Our target is a YubB ferredoxin-like domain-containing protein, or possibly just one domain of it. The site we'll look at is made mostly of loops and strands, and includes both ends of the chain.

Here is the target: MPNWAKGSLKLRGKSENIASALNEMLLSDTVTLEDEYDGILLRFNNTAPYFYINGTRRAFVDQKQIEVWLELEKEFCIVELDNFKQAWSAIPENYQEISSKFDVDIKIFTFECGMEFTQEIEISKGEIIKNICYEYDDYQWEVPFSNLGG

And here is our starting design, a 73-residue minibinder: GSGYEYEFESAEEFLAFLKEEEPDLLAGLKQSYKFAKQRGKSAEAFYKAFEKYEGLKIPIKKESFLKFLELLQ

In silico complex, binder last:
Amino acid sequence: MPNWAKGSLKLRGKSENIASALNEMLLSDTVTLEDEYDGILLRFNNTAPYFYINGTRRAFVDQKQIEVWLELEKEFCIVELDNFKQAWSAIPENYQEISSKFDVDIKIFTFECGMEFTQEIEISKGEIIKNICYEYDDYQWEVPFSNLGG
Amino acid sequence: GSGYEYEFESAEEFLAFLKEEEPDLLAGLKQSYKFAKQRGKSAEAFYKAFEKYEGLKIPIKKESFLKFLELLQ
Repeated sequence: MPNWAKGSLKLRGKSENIASALNEMLLSDTVTLEDEYDGILLRFNNTAPYFYINGTRRAFVDQKQIEVWLELEKEFCIVELDNFKQAWSAIPENYQEISSKFDVDIKIFTFECGMEFTQEIEISKGEIIKNICYEYDDYQWEVPFSNLGG
Repeated sequence: GSGYEYEFESAEEFLAFLKEEEPDLLAGLKQSYKFAKQRGKSAEAFYKAFEKYEGLKIPIKKESFLKFLELLQ
């Protein structure tokens, strides 16, 4: 069993850029895109119960289907993938190219209860703005969702 | 797959394997160990965590793993 850093990966940017970033980032069997009167509905489907993240061999989103609604009239949209996992820790370098190529901001926050740390990553314009390990005197008491990861 | 699990006999052999076959695992381990040192955890404590989670799939002797951690510096 791998030691997981588990949490969320968020993208922020123009809806078209987020759609393109997700389409490249999520290795999926099928992707459908539907234009709606005020947005874009993306559906990602796999036969496997997870989506590998392209450009990494140890990161994935641990769910069989991902459905994302992107509003067209907002300056910036935010999408959260809340079943993100990466082995041992989240690796900010894995996300620099996606951020640069599609002009999206990426934020990752993970819980790793096995080694008792949380991690915050922020990437903008392909640059790593934050990569912070938070430490705790009493992880189980101090950290919300203290059983996540591991 | 075969019925064998490969046991790594040296730190250099293990590092080369990770670079070739598991580069994201290597990057994850390297950063996790950096974070563990930041929190005052020993190399031995980190080895015990590795053995717990990966040891059945990726067996390596303790002394070789500790040397591997030195190579990551």

The binder's second and third helices gather around the target's W88. Helix 2 also runs past the target's S89, I91 and F117, while the binder's E22 forms a salt bridge with the target's R58.

Every structure and binding effect here is computed; nothing is measured. We'll compare each mutant with its parent, the best design so far.

## Mutant 1: Q31N

We begin on helix 2, where the binder's Q31 hydrogen-bonds to the target's S89, N131 and A90 backbone. If I had to sum up the prediction for Q31N, it'd be "much worse." The asparagine only grazes S89 and A90. It is probably too short to keep those bonds, and offers little packing in exchange.

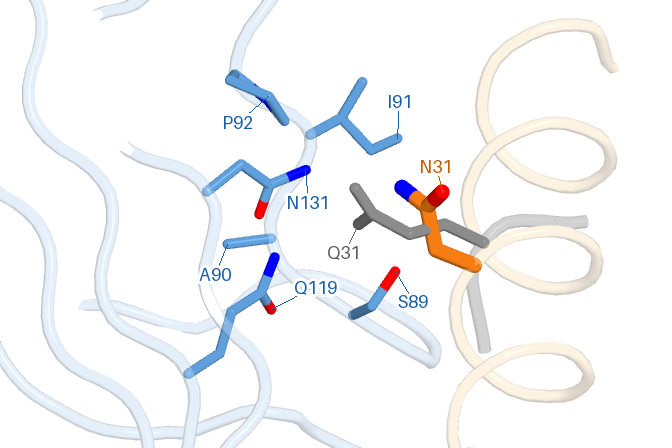
Q31N, with the old side chain in gray, the new in orange, and target residues including S89, A90 and N131 in blue. Each close-up shows one of several predicted models, with close polar atoms joined by dashes; the text goes by what most predictions agree on, which may be fewer bonds.

## Mutant 2: G28K and R39H

Both substitutions are on helix 2. G28 makes a backbone hydrogen bond to the target's S89, while R39 bonds to the target's M115 backbone and lies against F117 and E135. This pair versus the parent: far weaker predicted binding. No reliable pose emerges. Lysine may not fit where glycine lets the helix approach so closely, but we can't separate that from losing the arginine.

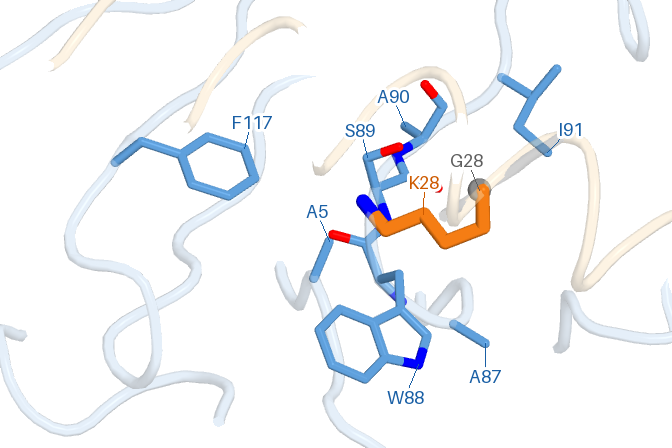
G28K, laid onto the parent's pose, near target W88, S89 and I91.

## Mutant 3: K41R and E54H

The binder's loop residue K41 has no lasting contact, while E54, on helix 3, rests against the target's W88 and hydrogen-bonds to it. The mutant complex is predicted to hold together far less tightly than the parent's. Its geometry is uncertain. I suspect the loss of glutamate's bond to the tryptophan, though neither substitution is tested alone.

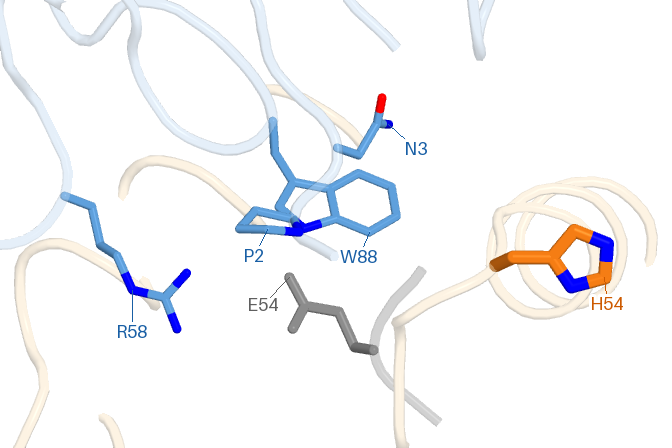
E54H, laid onto the parent's pose, with target P2, N3, R58 and W88.

## Mutant 4: S32L and K41H

S32, on helix 2, sits against the target's W88, and K41 again has no steady partner. Relative to the parent, these substitutions are predicted to make a much poorer binder. It can't be placed on the target with confidence. Leucine may be too bulky for serine's space, although the histidine could contribute.

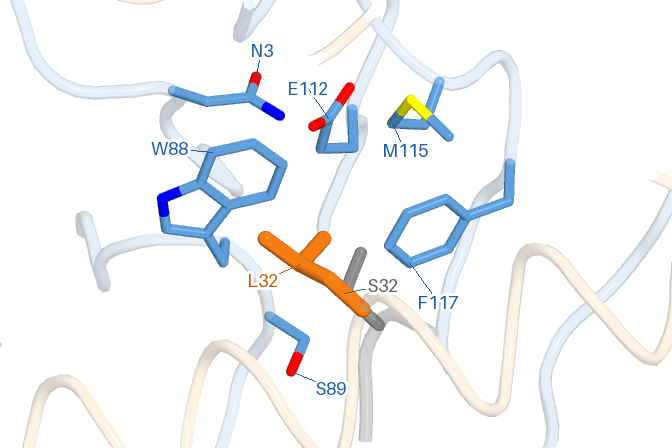
S32L, laid onto the parent's pose, near target W88, M115 and F117.

## Mutant 5: S32L and Y53I

Let's talk about S32L together with Y53I. S32 touches the target's W88. Y53, on helix 3, touches the target's P2, N3, W88 and G150, and shares a backbone hydrogen bond with M1. The pair badly hurts predicted binding.

L32 now meets the target's M115 and F117, and I53 meets W88, G114 and M115. Meanwhile, the binder's F35 and R39 both lose F117. Perhaps leucine displaces its neighbors, or isoleucine fails to replace the ring's contacts with the target's chain ends.

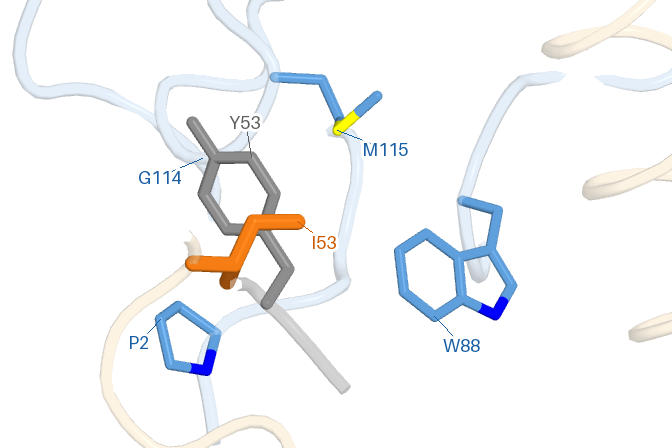
Y53I, with the parent laid onto the new pose, near target P2, W88, G114 and M115.

## Mutant 6: S32A

Now that same serine beside the target's W88 becomes alanine. The S32A mutant probably binds better, going by the prediction. A32 keeps W88 and adds the target's F117. The binder's L25 also reaches W88, and Q31 gains a hydrogen bond to the target's Q119, although D24 and R39 give up some contacts.

Alanine is small, nonpolar and comfortable in a helix, so it plausibly suits a gap between aromatic rings that leucine would crowd. This mutant becomes the parent.

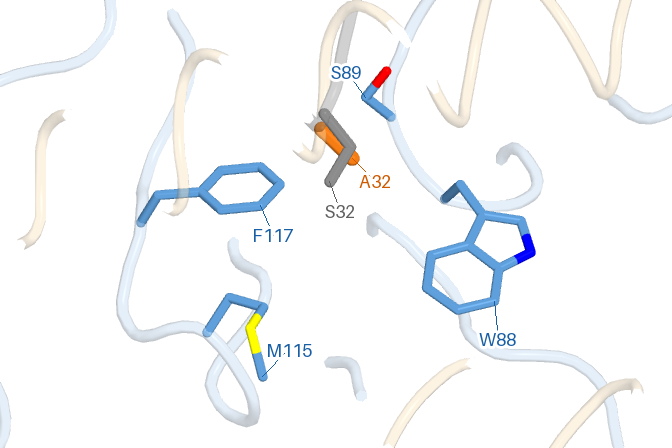
S32A, with target W88, S89, M115 and F117.

## Mutant 7: Q31I and Y53H

In this parent, Q31 hydrogen-bonds to the target's S89, Q119, N131 and A90 backbone, while Y53 lies against P2, N3, W88 and G150. In a word, the prediction for this pair is "better."

I31 trades those bonds for packing against S89. H53 touches P2 and N3 and hydrogen-bonds to the backbone of the target's M1 and P2. The binder's F35 also gains the target's N131 and I132. So glutamine's bonds seem replaceable, and a smaller polar ring may suit the target's N-terminus. We can't divide the credit, and both substitutions carry forward into the new parent.

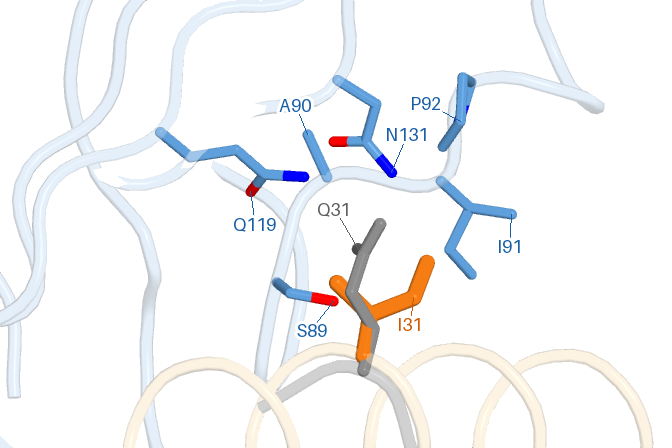
Q31I, near target S89, A90, Q119 and N131.

## Mutant 8: I31N and F50V

I31 rests on the target's S89, and F50, on helix 3, on its W88. This mutant versus the parent: much weaker, as modelled. There is no dependable pose to inspect. Each substitution removes hydrophobic surface, so either could weaken the packing.

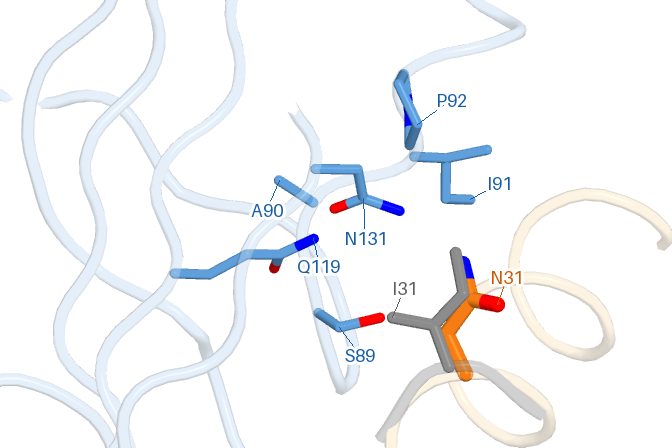
I31N, near target S89, A90 and I91.

## Mutant 9: F35R

F35, on helix 2, spreads across the target's F117, Q119, N131, I132 and C133. The F35R complex is expected to be far looser than the parent's. No convincing arrangement emerges, but a flexible, charged arginine is probably a poor replacement for a flat ring on this patch.

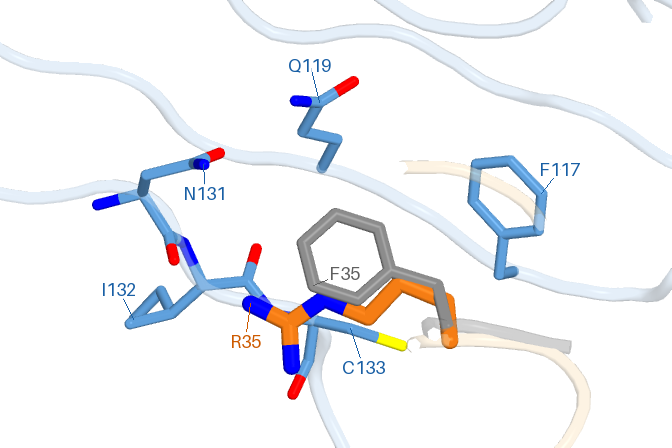
F35R, laid onto the parent's pose, with target F117, Q119, N131, I132 and C133.

## Mutant 10: L56P

L56, on helix 3, makes no consistent contact with the target. Relative to the parent, L56P gives a roughly equivalent binder in the prediction. Proline makes no steady contact either. It often disrupts helices, but here it may be far enough from the interface to be tolerated. We keep the parent.

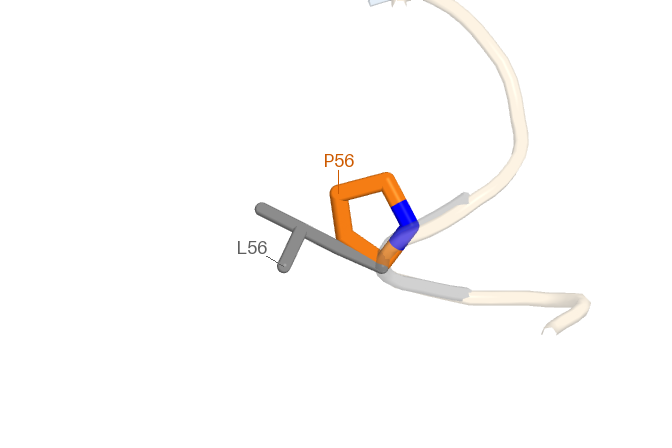
L56P, with no target residue close enough to be drawn.

## Mutant 11: L29F and A36L

Let's turn to two helix 2 positions: L29 touches the target's W88, and A36 its M115. Enlarging both hurts predicted binding severely.

F29 keeps W88, and L36 adds the target's F117. However, the binder's L25 loses W88, its F35 loses the target's Q119, and its D24 shifts partners. The extra bulk may disturb the surrounding fit.

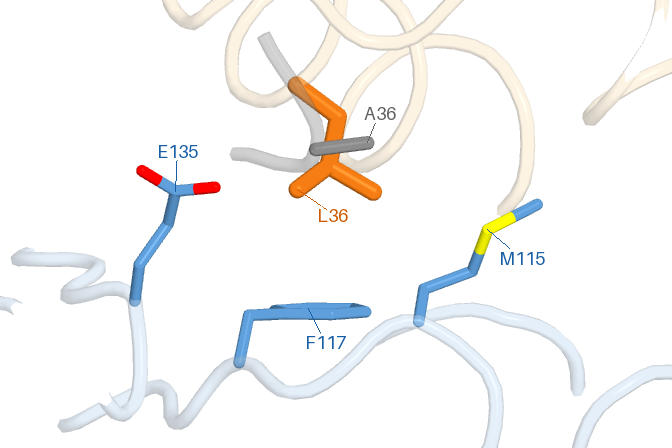
A36L, with target M115, F117 and E135.

## Mutant 12: A36L and H53E

A36 sits against the target's M115, while H53 engages its M1, P2 and N3. This mutant probably binds far worse, according to the calculation. Its placement is unresolved. Crowding at position 36 and losing the ring at 53 are both plausible causes.

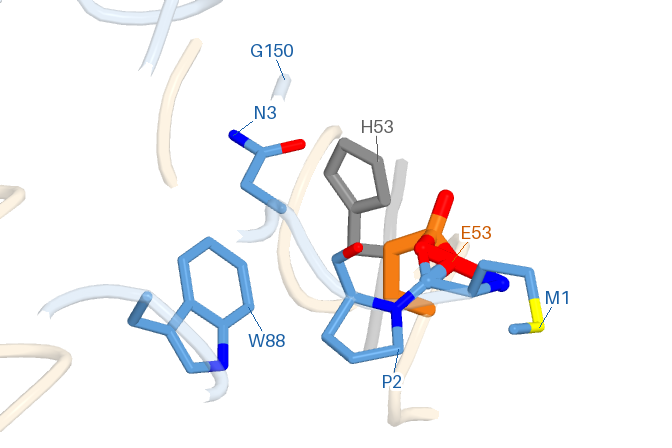
H53E, with target M1, P2, N3, W88 and G150.

## Mutant 13: A45E

A45, on helix 3, only brushes the target's M115. If I had to give A45E's predicted effect one word, it'd be "neutral." Glutamate also just skims M115, suggesting there is room at this edge. The binder's H53 loses its bond to the target's P2 backbone at no evident cost. The parent stays.

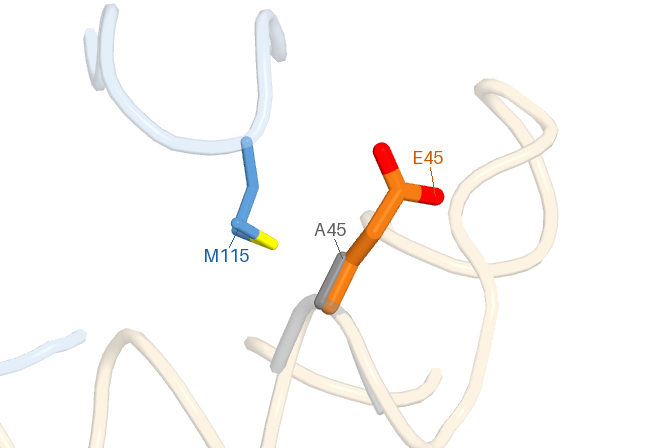
A45E, beside target M115.

## Mutant 14: L29Y and K41D

L29 touches the target's W88. In this parent, K41 lies against the target's M115 and E116, forming a salt bridge with the latter. The pair versus the parent: weaker predicted binding.

The binder adopts a different pose, with Y29 on the target's L33 and D41 just reaching the target's D29. Aspartate might repel E116 in the original pose, and tyrosine might crowd W88.

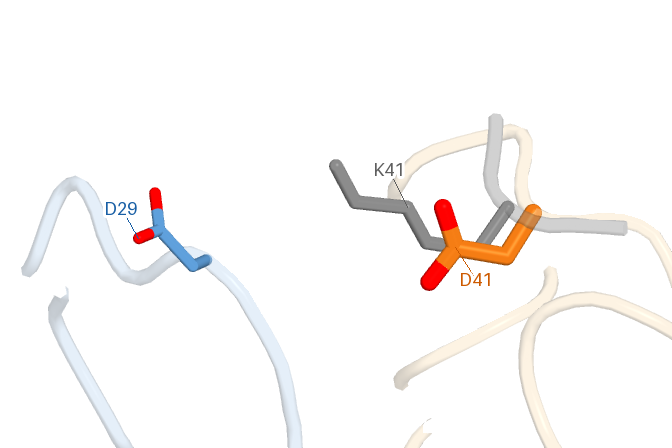
K41D, with the parent laid onto the new pose, near target D29.

## Mutant 15: L29I and A36I

Again we change L29, against the target's W88, and A36, against its M115. The complex is predicted to be much less tight than the parent's. Yet both contacts survive, and I36 adds the target's F117, so the contacts don't explain the drop. Isoleucine's branching near the backbone may fit this helix face poorly.

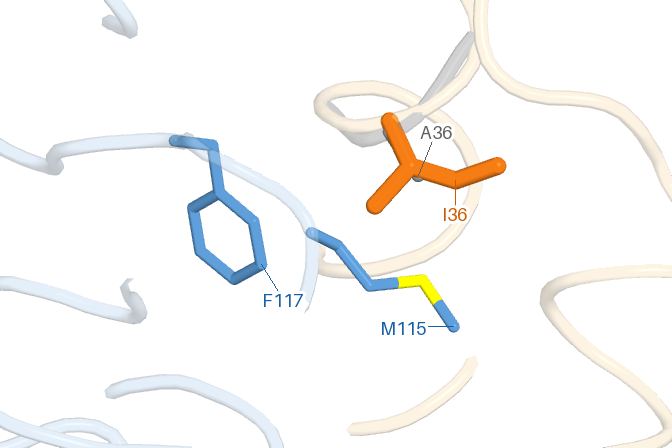
A36I, with target M115 and F117.

## Mutant 16: H53P

H53 bonds to the backbone of the target's M1 and P2, and nestles against P2 and N3. Relative to the parent, H53P is expected to make a far poorer binder. We get no trustworthy pose. Proline removes histidine's hydrogen-bonding groups and may distort helix 3 just where it meets the target.

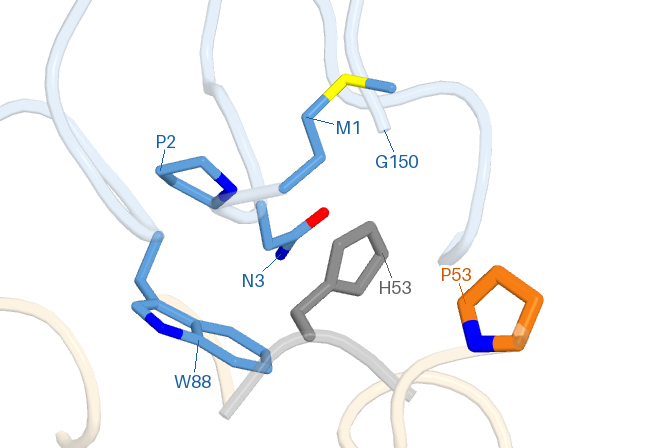
H53P, laid onto the parent's pose, near target M1, P2, N3 and W88.

## Mutant 17: L25S and I31E

Let's talk about L25S with I31E, both on helix 2. L25 lies against the target's R58 and W88, and I31 against its S89. Together they sharply reduce predicted binding. The pose is uncertain, but replacing these hydrophobic side chains with polar ones probably sacrifices useful packing.

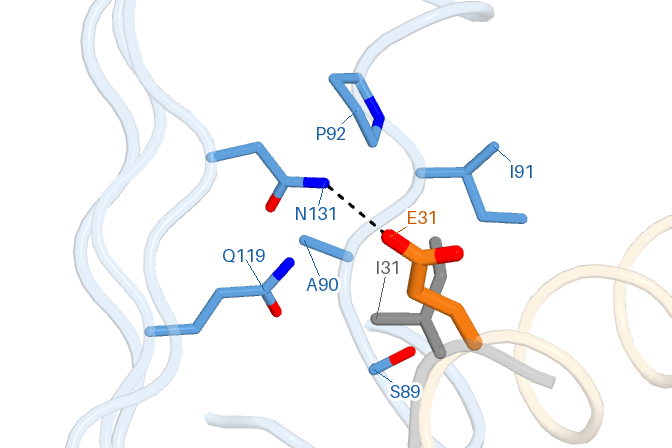
I31E, near target S89, I91, Q119 and N131.

## What this target wants

The best design overall is mutant 7, carrying Q31I, S32A and Y53H. It has a confidently modelled interface and is predicted to bind far better than the start.

Here is its sequence: GSGYEYEFESAEEFLAFLKEEEPDLLAGLKIAYKFAKQRGKSAEAFYKAFEKHEGLKIPIKKESFLKFLELLQ

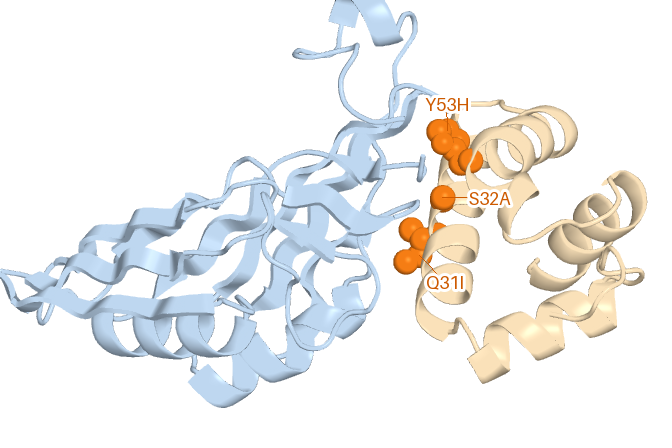
The whole final complex, with the target in pale blue, the binder in pale orange, and side chains that differ from the start as orange spheres.

The predictions favor a close hydrophobic fit around the target's W88, supplied by the binder's L25, L29, A32, F46, A49 and F50, with E54 adding a hydrogen bond. The clearest preferences, from single substitutions, are alanine over serine at 32 and an aromatic ring over arginine at 35. Paired substitutions suggest, less firmly, keeping 28 and 36 small, with leucine at 25 and 29, isoleucine at 31 and histidine at 53.

Around that core, the favored model matches charges: the binder's E22 meets the target's R57 and R58, E54 meets R58, and K41 meets E116. The binder's Q38 and R39 add hydrogen bonds to the target's backbone.

Positions 45 and 56 tolerate the substitutions tried. What the predictions discourage is extra bulk at 28, 29, 32 or 36, asparagine or glutamate at 31, proline at 53, and stripping hydrophobic surface from around the target's W88.